A helical minibinder against a transcriptional regulator

The target, a transcriptional regulator or one domain of it, posed a problem of mixed chemistry. Its largely helical site set leucines, a phenylalanine and a methionine among lysines, glutamines and acidic residues. A binder had to cover the nonpolar surface while meeting the polar groups with compatible partners.

Target sequence: MNMEEQNKQLEPTKSELEILQVLWEKGPSTVRTVNDELLKQKDVNYTTTLKLMQIMADKNILKRDESQMKHIYSVVEEEQDTKAHLLNKFVDAMYKGSASKLVMQLLGNKKTSQQDLQDIKDLLNKLEE

Starting binder sequence: SKSESLSALLLLLSKYADILLDLDDDGDDSIDRALRRGESYYREFASGAPDYSPSIVEFARRVHKPFAENLRRRRQ

The predicted pose of the binder on its target:
């Protein structure tokens, strides 16, 4: 299995990223817990969340523990790795893969906090590993 | 929080990338729809801005401009 195919399969959709954000914050959780958190932000029913989390498990984006009636879902990929992939997608689309062009745009903005700039630099460095 | 600010920014950037990658022709209707999609995503991000890091908000604003200009140049 080559990296090109795996990278394309692991890229989350918008709805999948929203579920990932909940699981990154809450840790391993049931569908009910995830759906309750999503309802704070948008109108979504339980069945929709259940189907999507099942699809994400089938796609190996989530792991599902079926040992008891209450299924527990957890993330396969660490938060920072997923975030780095999203940033790289944008760098590819807007700057033709030149992370230095994005960084130079950030460095030209005197209002950017050093911590936020460092967080973005850390994500970019992870991509080069 | 800081984590929420960065995640919201990355989601916005991912949506911009989707718009650019999904554009299948340079017809005026296609570009206009892409511009409206991008503006809608940006406004959704901005609705959370009071709780976000100011530098992340400014980063998003500075990126939206060249994104929109990229689309407008394609209208030729």
């Amino acid at each position: 299995m080559n990296m090109e195919e795996q990278n394309k399969q692991l890229e989350p959709t918008k709805s999948e990223l929203e579920i990932l954000q909940v699981l990154w914050e809450k840790g391993p959780s049931t569908v009910r817990t995830v759906n309750d958190e999503l309802l704070k932000q948008k109108d979504v029913n339980y069945t929709t969340t259940l189907k999507l989390m099942q699809i994400m498990a089938d796609k190996n984006i989530l792991k599902r523990d079926e040992s008891q009636m209450k299924h527990i879902y957890s993330v396969v990929e660490e938060e920072q790795d997923t975030k780095a992939h999203l940033l790289n997608k944008f760098v590819d689309a807007m700057y033709k893969g030149s992370a230095s062009k994005l960084v130079m745009q950030l460095l030209g903005n005197k209002k950017t906090s050093q911590q936020d700039l460092q967080d973005i630099k850390d994500l970019l460095n992870k991509l080069e590993e | 929080s800081k984590s929420e600010s960065l995640s919201a920014l990355l989601l916005l950037l991912s949506k911009y990338a989707d718009i650019l990658l999904d554009l299948d022709d340079d017809g005026d209707d296609s570009i206009d729809r892409a511009l409206r999609r991008g503006e809608s995503y940006y406004r959704e991000f901005a609705s959370g801005a009071p709780d976000y890091s100011p530098s992340i908000v400014e980063f998003a604003r500075r990126v939206h401009k060249p994104f929109a200009e990229n689309l407008r140049r394609r209208r030729q």

The starting design, a 76-residue minibinder, engaged the site mainly through its first and third helices. The first ran from the target's Lys14 and Leu17 to Phe90 and Met94, and the third reached Leu106 and Asp116. Each mutant was made from the running best and compared with it. All structures and binding outcomes here came from computation, and none was measured.

1. Introducing the swap of Ser7 to Gly in the binder's first helix brought an improvement in predicted binding. The serine had hydrogen-bonded to the target's Gln21 and Lys83, whereas glycine only grazed those residues and Leu17. The binder's Ser55 also lost a hydrogen bond to the backbone of the target's Ser113. The serine's bonds were evidently dispensable, although the contacts did not explain the gain. This mutant became the running best.

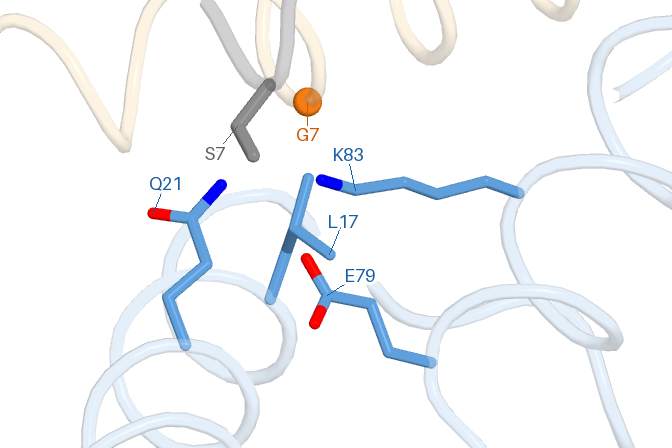
Ser7 to Gly beside the target's Leu17, Gln21, Glu79 and Lys83, with the old side chain in gray, the new in orange and target residues in blue. Only one of the repeated predictions is pictured each time, with dashes for its possible hydrogen bonds; the description keeps to bonds found in a majority of the models.

2. In silico, the affinity of the Pro66 to Val mutant declined relative to the running best. In the binder's third helix, the proline had rested against the target's Gln105; valine made only glancing contact with Gln105 and Met94. The binder's Leu21 also came away from the target's Ala93. The compact ring may have provided a fit, or a local backbone shape, that valine could not reproduce. Proline was retained.

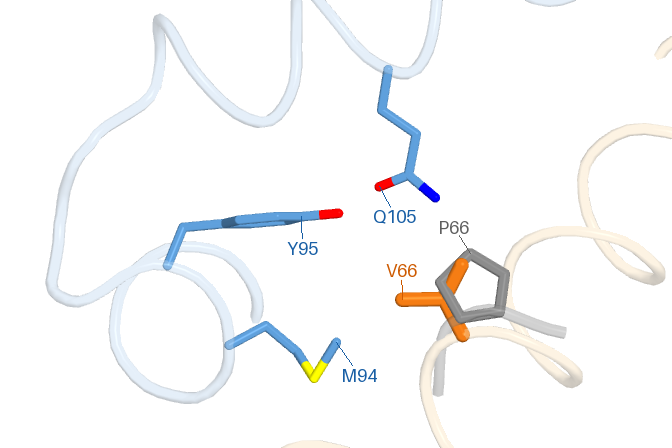
Pro66 to Val near the target's Met94, Tyr95 and Gln105.

3. The expectation for Arg62 to Ser, also in the third helix, was weaker binding. The arginine had lain against Asn109 in a target loop. With serine that contact disappeared, and the position made a backbone hydrogen bond to the target's Gln105. A short side chain probably could not reach the loop, and the hydrogen bond seemed a poor exchange. Arginine stayed.

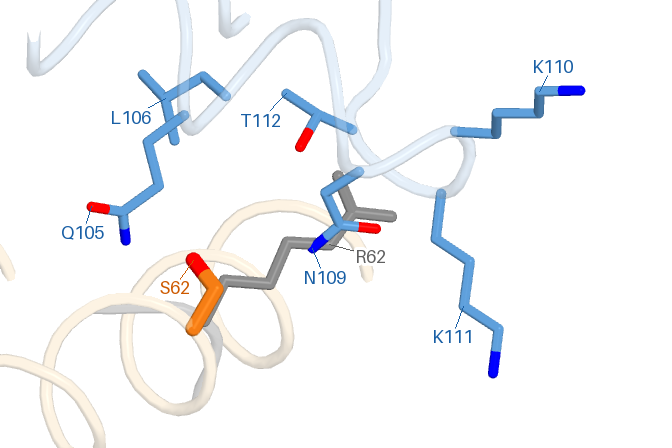
Arg62 to Ser, with the target's Gln105, Leu106 and the stretch from Asn109 to Thr112.

4. Swapping Lys2 to Arg, at the start of the first helix, produced an improvement in modelled binding. The lysine had found no lasting partner, but arginine lay along the target's Gln115 and formed salt bridges with Asp116 and Asp119. Both side chains are positive, so the difference plausibly lay in the broad guanidinium group, which can bridge neighboring carboxylates. Elsewhere, the binder's Ser3 gained a backbone hydrogen bond to the target's Lys83, while Ala17 and Phe59 settled against the target's Phe90 and Asp116, respectively. Arg2 was carried forward.

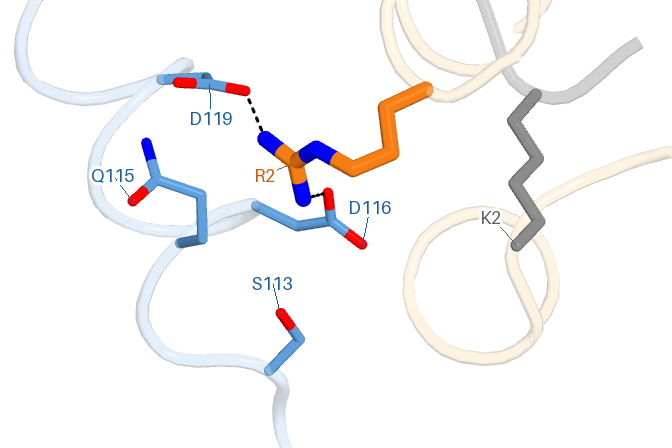
Lys2 to Arg facing the target's Gln115, Asp116 and Asp119.

5. The computed affinity of the Leu6 to Pro mutant fell far below that of the running best. This first-helix leucine had only brushed the target's Lys83, Asp119, Ile120 and Leu123, yet with proline the binder could not be placed reliably. Proline lacks the amide hydrogen needed within a helix, so a distorted backbone may have compounded the loss of a nonpolar side chain. The swap was discarded.

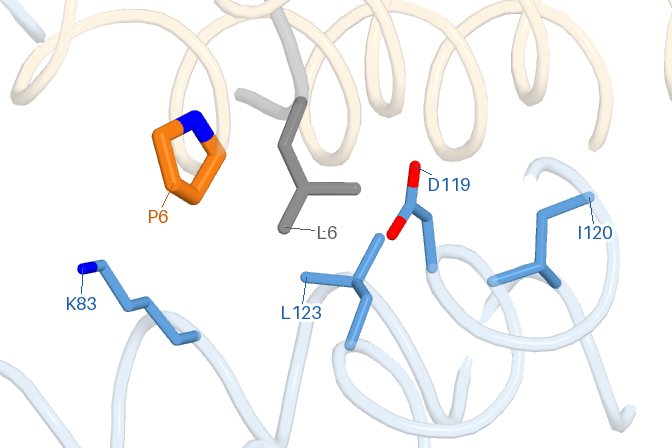
Leu6 to Pro among the target's Lys83, Asp119, Ile120 and Leu123.

6. Ser5 to Ala, in the same helix, was expected to weaken binding greatly. Neither residue kept in touch with the target. The binder's Ser14 gained a hydrogen bond to the target's Lys89, but Ala17 left the target's Phe90, and Arg62 lost a hydrogen bond to the backbone of the target's Leu107. These indirect changes did not readily account for so large an effect. Ser5 remained.

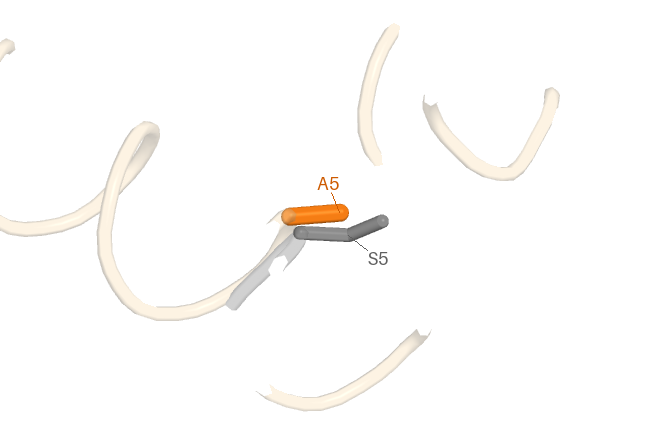
Ser5 to Ala, with no target residue near enough to be drawn.

7. Introducing Leu11 to Tyr, Pro66 to Glu and Asn70 to Glu together brought a steep decline in predicted binding. Tyrosine kept the leucine's contacts with the target's Lys14 and Leu17. Glu66 hydrogen-bonded to the target's Tyr95 and Gln105 but lost the proline's contact with Met94, against which Glu70 lay as the asparagine had. Among other shifts, the binder's Ala17 left the target's Phe90. This mutant alone could not show which swap was responsible, and it was set aside.

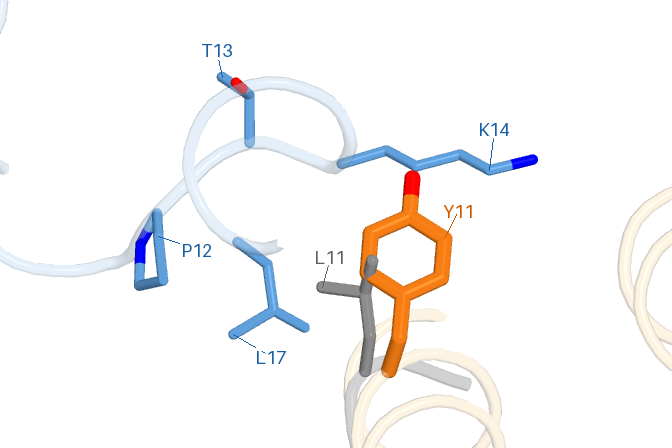
Leu11 to Tyr beside the target's Pro12, Thr13, Lys14 and Leu17.

8. In silico, the affinity of the single Pro66 to Glu mutant dropped sharply relative to the running best. Where proline had met the target's Met94 and Gln105, glutamate lay against Met94 and Tyr95 and hydrogen-bonded to Tyr95 and Gln105. However, the binder's Arg2 lost its salt bridge to the target's Asp119, Glu4 its hydrogen bond to the target's Gln41, and Ala17 its contact with the target's Phe90. As with valine, replacing proline seemed to disturb the fit at a distance. This swap could have sufficed to explain the preceding result, and it was not kept.

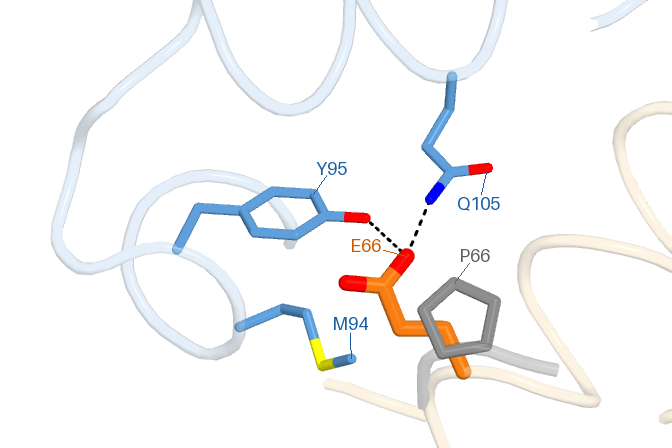
Pro66 to Glu with the target's Met94, Tyr95 and Gln105.

9. The forecast for Gly7 to Val was much weaker binding. Glycine had sat lightly against the target's Leu17, Gln21 and Lys83, and with valine no dependable binding arrangement emerged. A branched, wholly nonpolar side chain may have been unwelcome beside the glutamine and lysine, since it would take up room without offering them a hydrogen bond. The running best was unchanged.

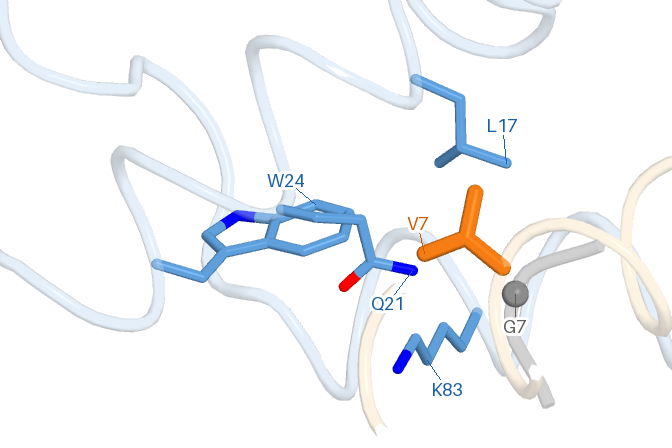
Gly7 to Val, laid onto the earlier design's pose, near the target's Leu17, Gln21, Trp24 and Lys83.

10. Combining Leu13 to Ile, Leu21 to Glu and Asn70 to Thr caused a large decline in modelled binding. Ile13 still met the target's Phe90. Glu21, however, gave up the leucine's contact with the target's Ala93 and only skimmed Lys89, while Thr70 loosened the contact with Met94. The binder's Phe67 moved onto that methionine, but Ala17 left the target's Phe90. Poorer coverage of this nonpolar patch was a plausible cause, though no single swap could be blamed. None was adopted.

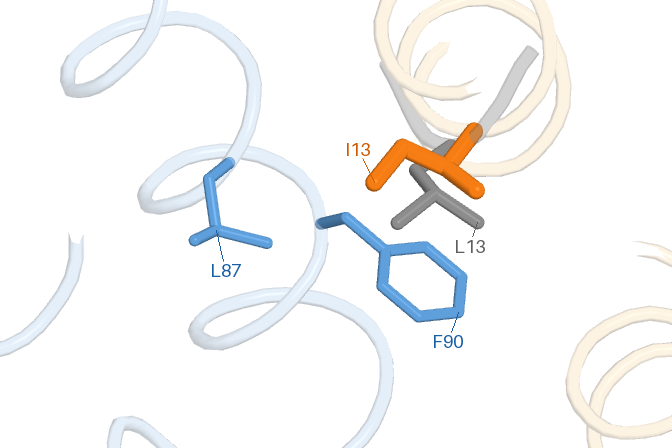
Leu13 to Ile against the target's Leu87 and Phe90.

11. The computed affinity of the Ile56 to Val mutant was far lower than that of the running best. The isoleucine, in the third helix, had leaned on the target's Asp116; with valine, the complex could not be modelled with confidence. That contact scarcely explained such a response to losing one methylene group, so the isoleucine may also have supported the binder's own fold. It was retained.

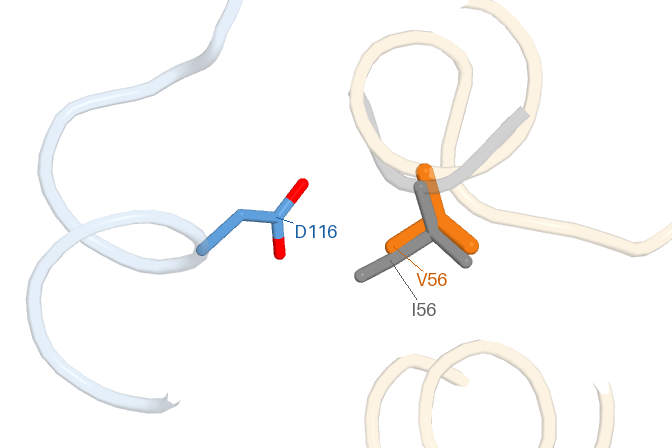
Ile56 to Val next to the target's Asp116.

12. Leu20 to Gln, in the first helix, was predicted to weaken binding severely. The leucine had covered the target's Ala93 and Met94, and the glutamine mutant found no convincing position on the target. The two side chains are broadly similar in size, which pointed to polarity as the likely cause: an amide would have to shed water against side chains that offered little in return. Leucine stayed.

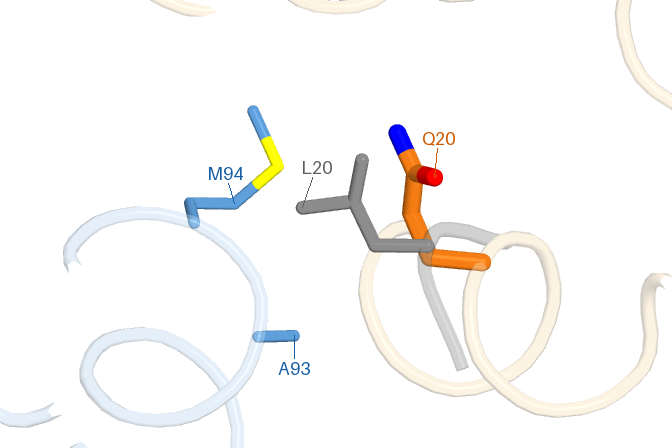
Leu20 to Gln opposite the target's Ala93 and Met94.

13. Introducing Gly7 to Thr, Phe59 to Leu and Val63 to Leu together gave an improvement in predicted binding. Threonine rested on the target's Leu17 and hydrogen-bonded to Gln21. It resembles valine in shape, so its hydroxyl may have been what let it fit. In the third helix, Leu59 kept the phenylalanine's contacts with the target's Leu106 and Thr112 but gave up Asp116, Leu117 and Ile120. Leu63 held the valine's contact with the target's Phe90 and also reached Leu106. Backbone hydrogen bonds from the binder's Ser3 and Arg62 were lost, as was the contact of Ala17 with the target's Phe90. The credit could not be divided, and all three swaps entered the running best.

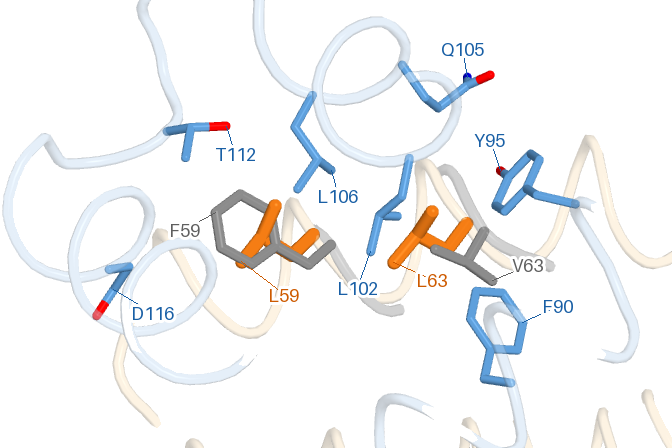
Phe59 to Leu and Val63 to Leu, with the target's Phe90, Leu102, Leu106, Thr112 and Asp116.

14. In silico, the affinity of the single Leu11 to Tyr mutant improved over the running best. Tyrosine met the same target residues as leucine, Lys14 and Leu17, but its flat ring may have offered a broader face to the lysine's hydrocarbon stem. The binder's Ser14 gained contact with the target's Leu86, while Ser55 drew away from the target's Ser113. The result suggested that tyrosine had not driven the decline in mutant 7, although the surrounding sequence had since changed. Tyr11 was carried forward.

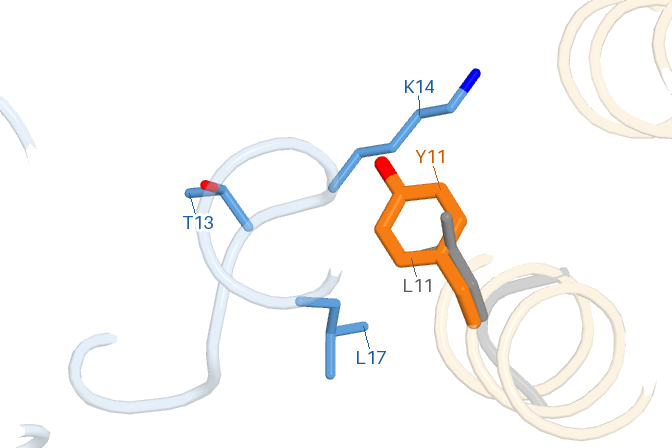
Leu11 to Tyr alongside the target's Thr13, Lys14 and Leu17.

15. Leu6 to Gly, Leu10 to Phe and Asp18 to His, all in the first helix, were together expected to weaken binding greatly. No trustworthy complex was obtained. Leu6 had made only light contacts, but Leu10 had nestled among the target's Lys83, Leu86, Leu87 and Leu123. Asp18 had formed a salt bridge with the target's Lys89, despite lying near the like-charged Glu11. A more flexible helix, a crowded pocket or the missing negative charge could each have contributed. The mutant was dropped.

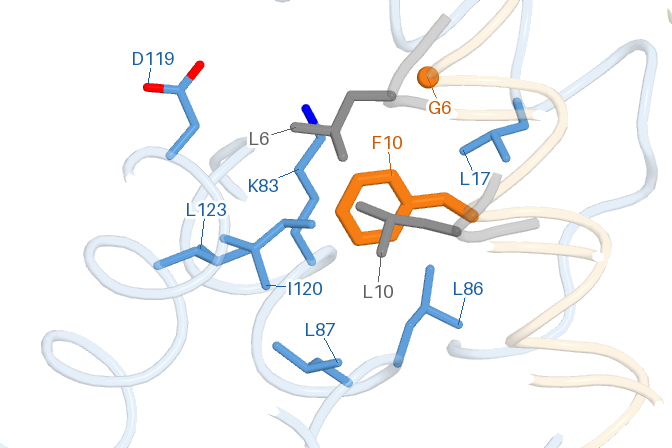
Leu10 to Phe and Leu6 to Gly, with the target's Lys83, Leu86, Leu87, Ile120 and Leu123.

16. Swapping Asp51 to Lys, in the second helix, led to a large decline in modelled binding. Neither side chain had a persistent partner on the target, but the binder shifted position. Its Arg2 lost the salt bridge to the target's Asp116, and its Glu4 moved away from the target's Glu25 and Gln41. The charge reversal may have acted through the binder's own structure, as no direct contact explained it. Aspartate was kept.

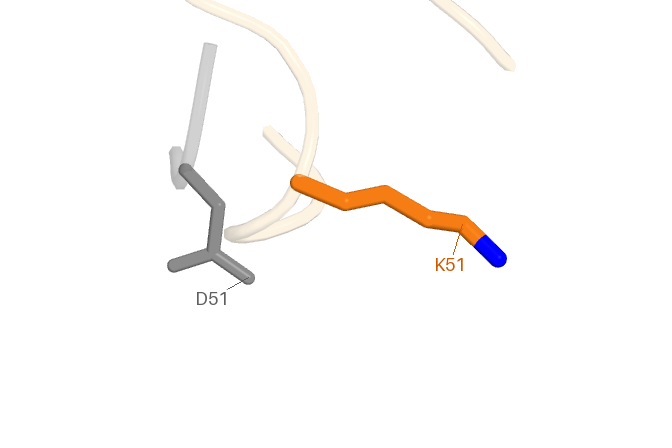
Asp51 to Lys, with the old binder laid onto the new pose and no target residue close enough to be drawn.

17. The computed affinity of the mutant combining Thr7 to Ser, Arg62 to Tyr and Leu63 to Ala fell well below that of the running best, a large loss. Ser7 hydrogen-bonded to the target's Gln21 and Lys83 but no longer rested on Leu17. Tyr62 stayed against the target's Asn109 without the arginine's bond to the Gln105 backbone. Ala63 scarcely reached the target's Phe90 and lost Leu106, while the binder's Pro66 gained contact with the target's Met94. Thinner nonpolar packing was a reasonable explanation, but the swaps were not tested separately. None was retained.

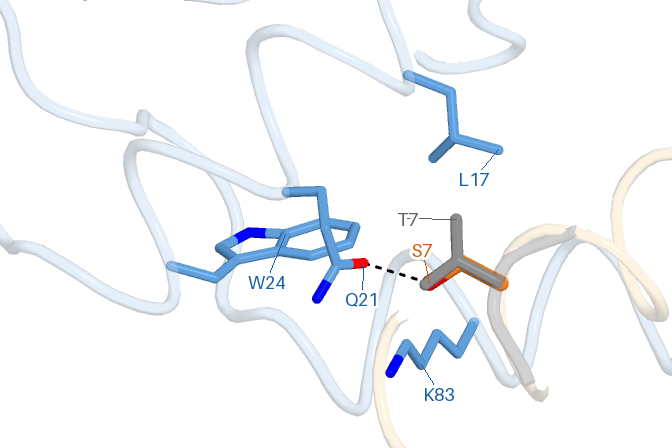
Thr7 to Ser near the target's Leu17, Gln21, Trp24 and Lys83.

18. Tyr11 to His was predicted to leave binding about unchanged. Histidine preserved the contacts with the target's Lys14 and Leu17, although the binder's Glu58 lost touch with the target's Lys111. A flat ring, rather than the tyrosine hydroxyl in particular, appeared to be what suited this position. The running best kept its tyrosine.

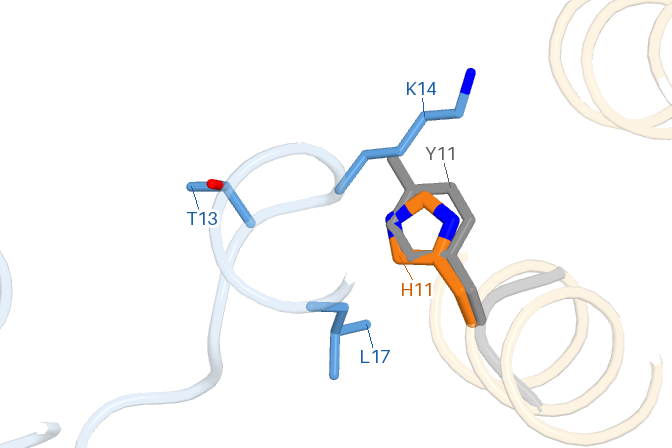
Tyr11 to His beside the target's Thr13, Lys14 and Leu17.

The best design overall was mutant 14, which differed from the start by Lys2 to Arg, Ser7 to Thr, Leu11 to Tyr, Phe59 to Leu and Val63 to Leu. Its interface was modelled with confidence, and its predicted binding was far better than that of the starting design.

Final binder sequence: SRSESLTALLYLLSKYADILLDLDDDGDDSIDRALRRGESYYREFASGAPDYSPSIVELARRLHKPFAENLRRRRQ

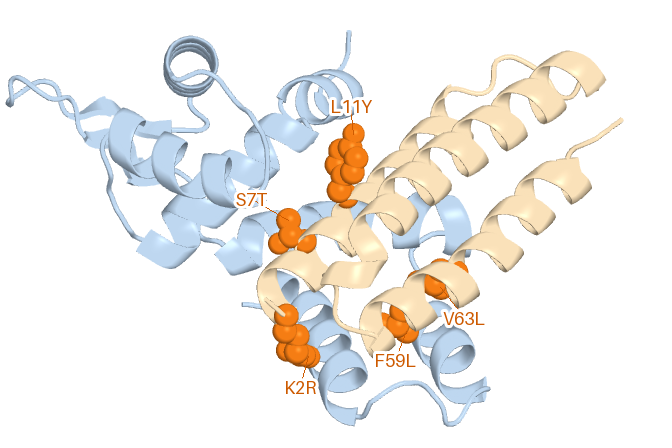
The whole final complex, with the target in pale blue, the binder in pale orange and the side chains that differ from the start as orange spheres.

For this target, the predictions favored a nonpolar center with well-matched polar edges. The binder's Leu10 lay against the target's Leu86, Leu87 and Leu123, and Leu20 covered Ala93 and Met94. Leucines at binder positions 59 and 63, favored as a group with Thr7, met the target's Leu106, with Leu63 also reaching Phe90. Threonine at position 7 offered a methyl group and a hydroxyl where the target presented Leu17 and Gln21. At the edges, the models preferred arginine at position 2 for the target's Asp116 and Asp119, a flat ring at position 11 for Lys14 and Leu17, and the long Arg62 for Asn109. The binder's Asp18 and Glu44 remained paired with the target's Lys89 and Lys14.

The predictions disfavored proline at binder position 6, valine at 7, a polar amide at 20, shorter side chains at 56 and 62, and either replacement tried for Pro66. They also favored keeping Ser5 and Asp51, although neither had a steady partner on the target. Added hydrogen bonds did not by themselves ensure better predicted binding.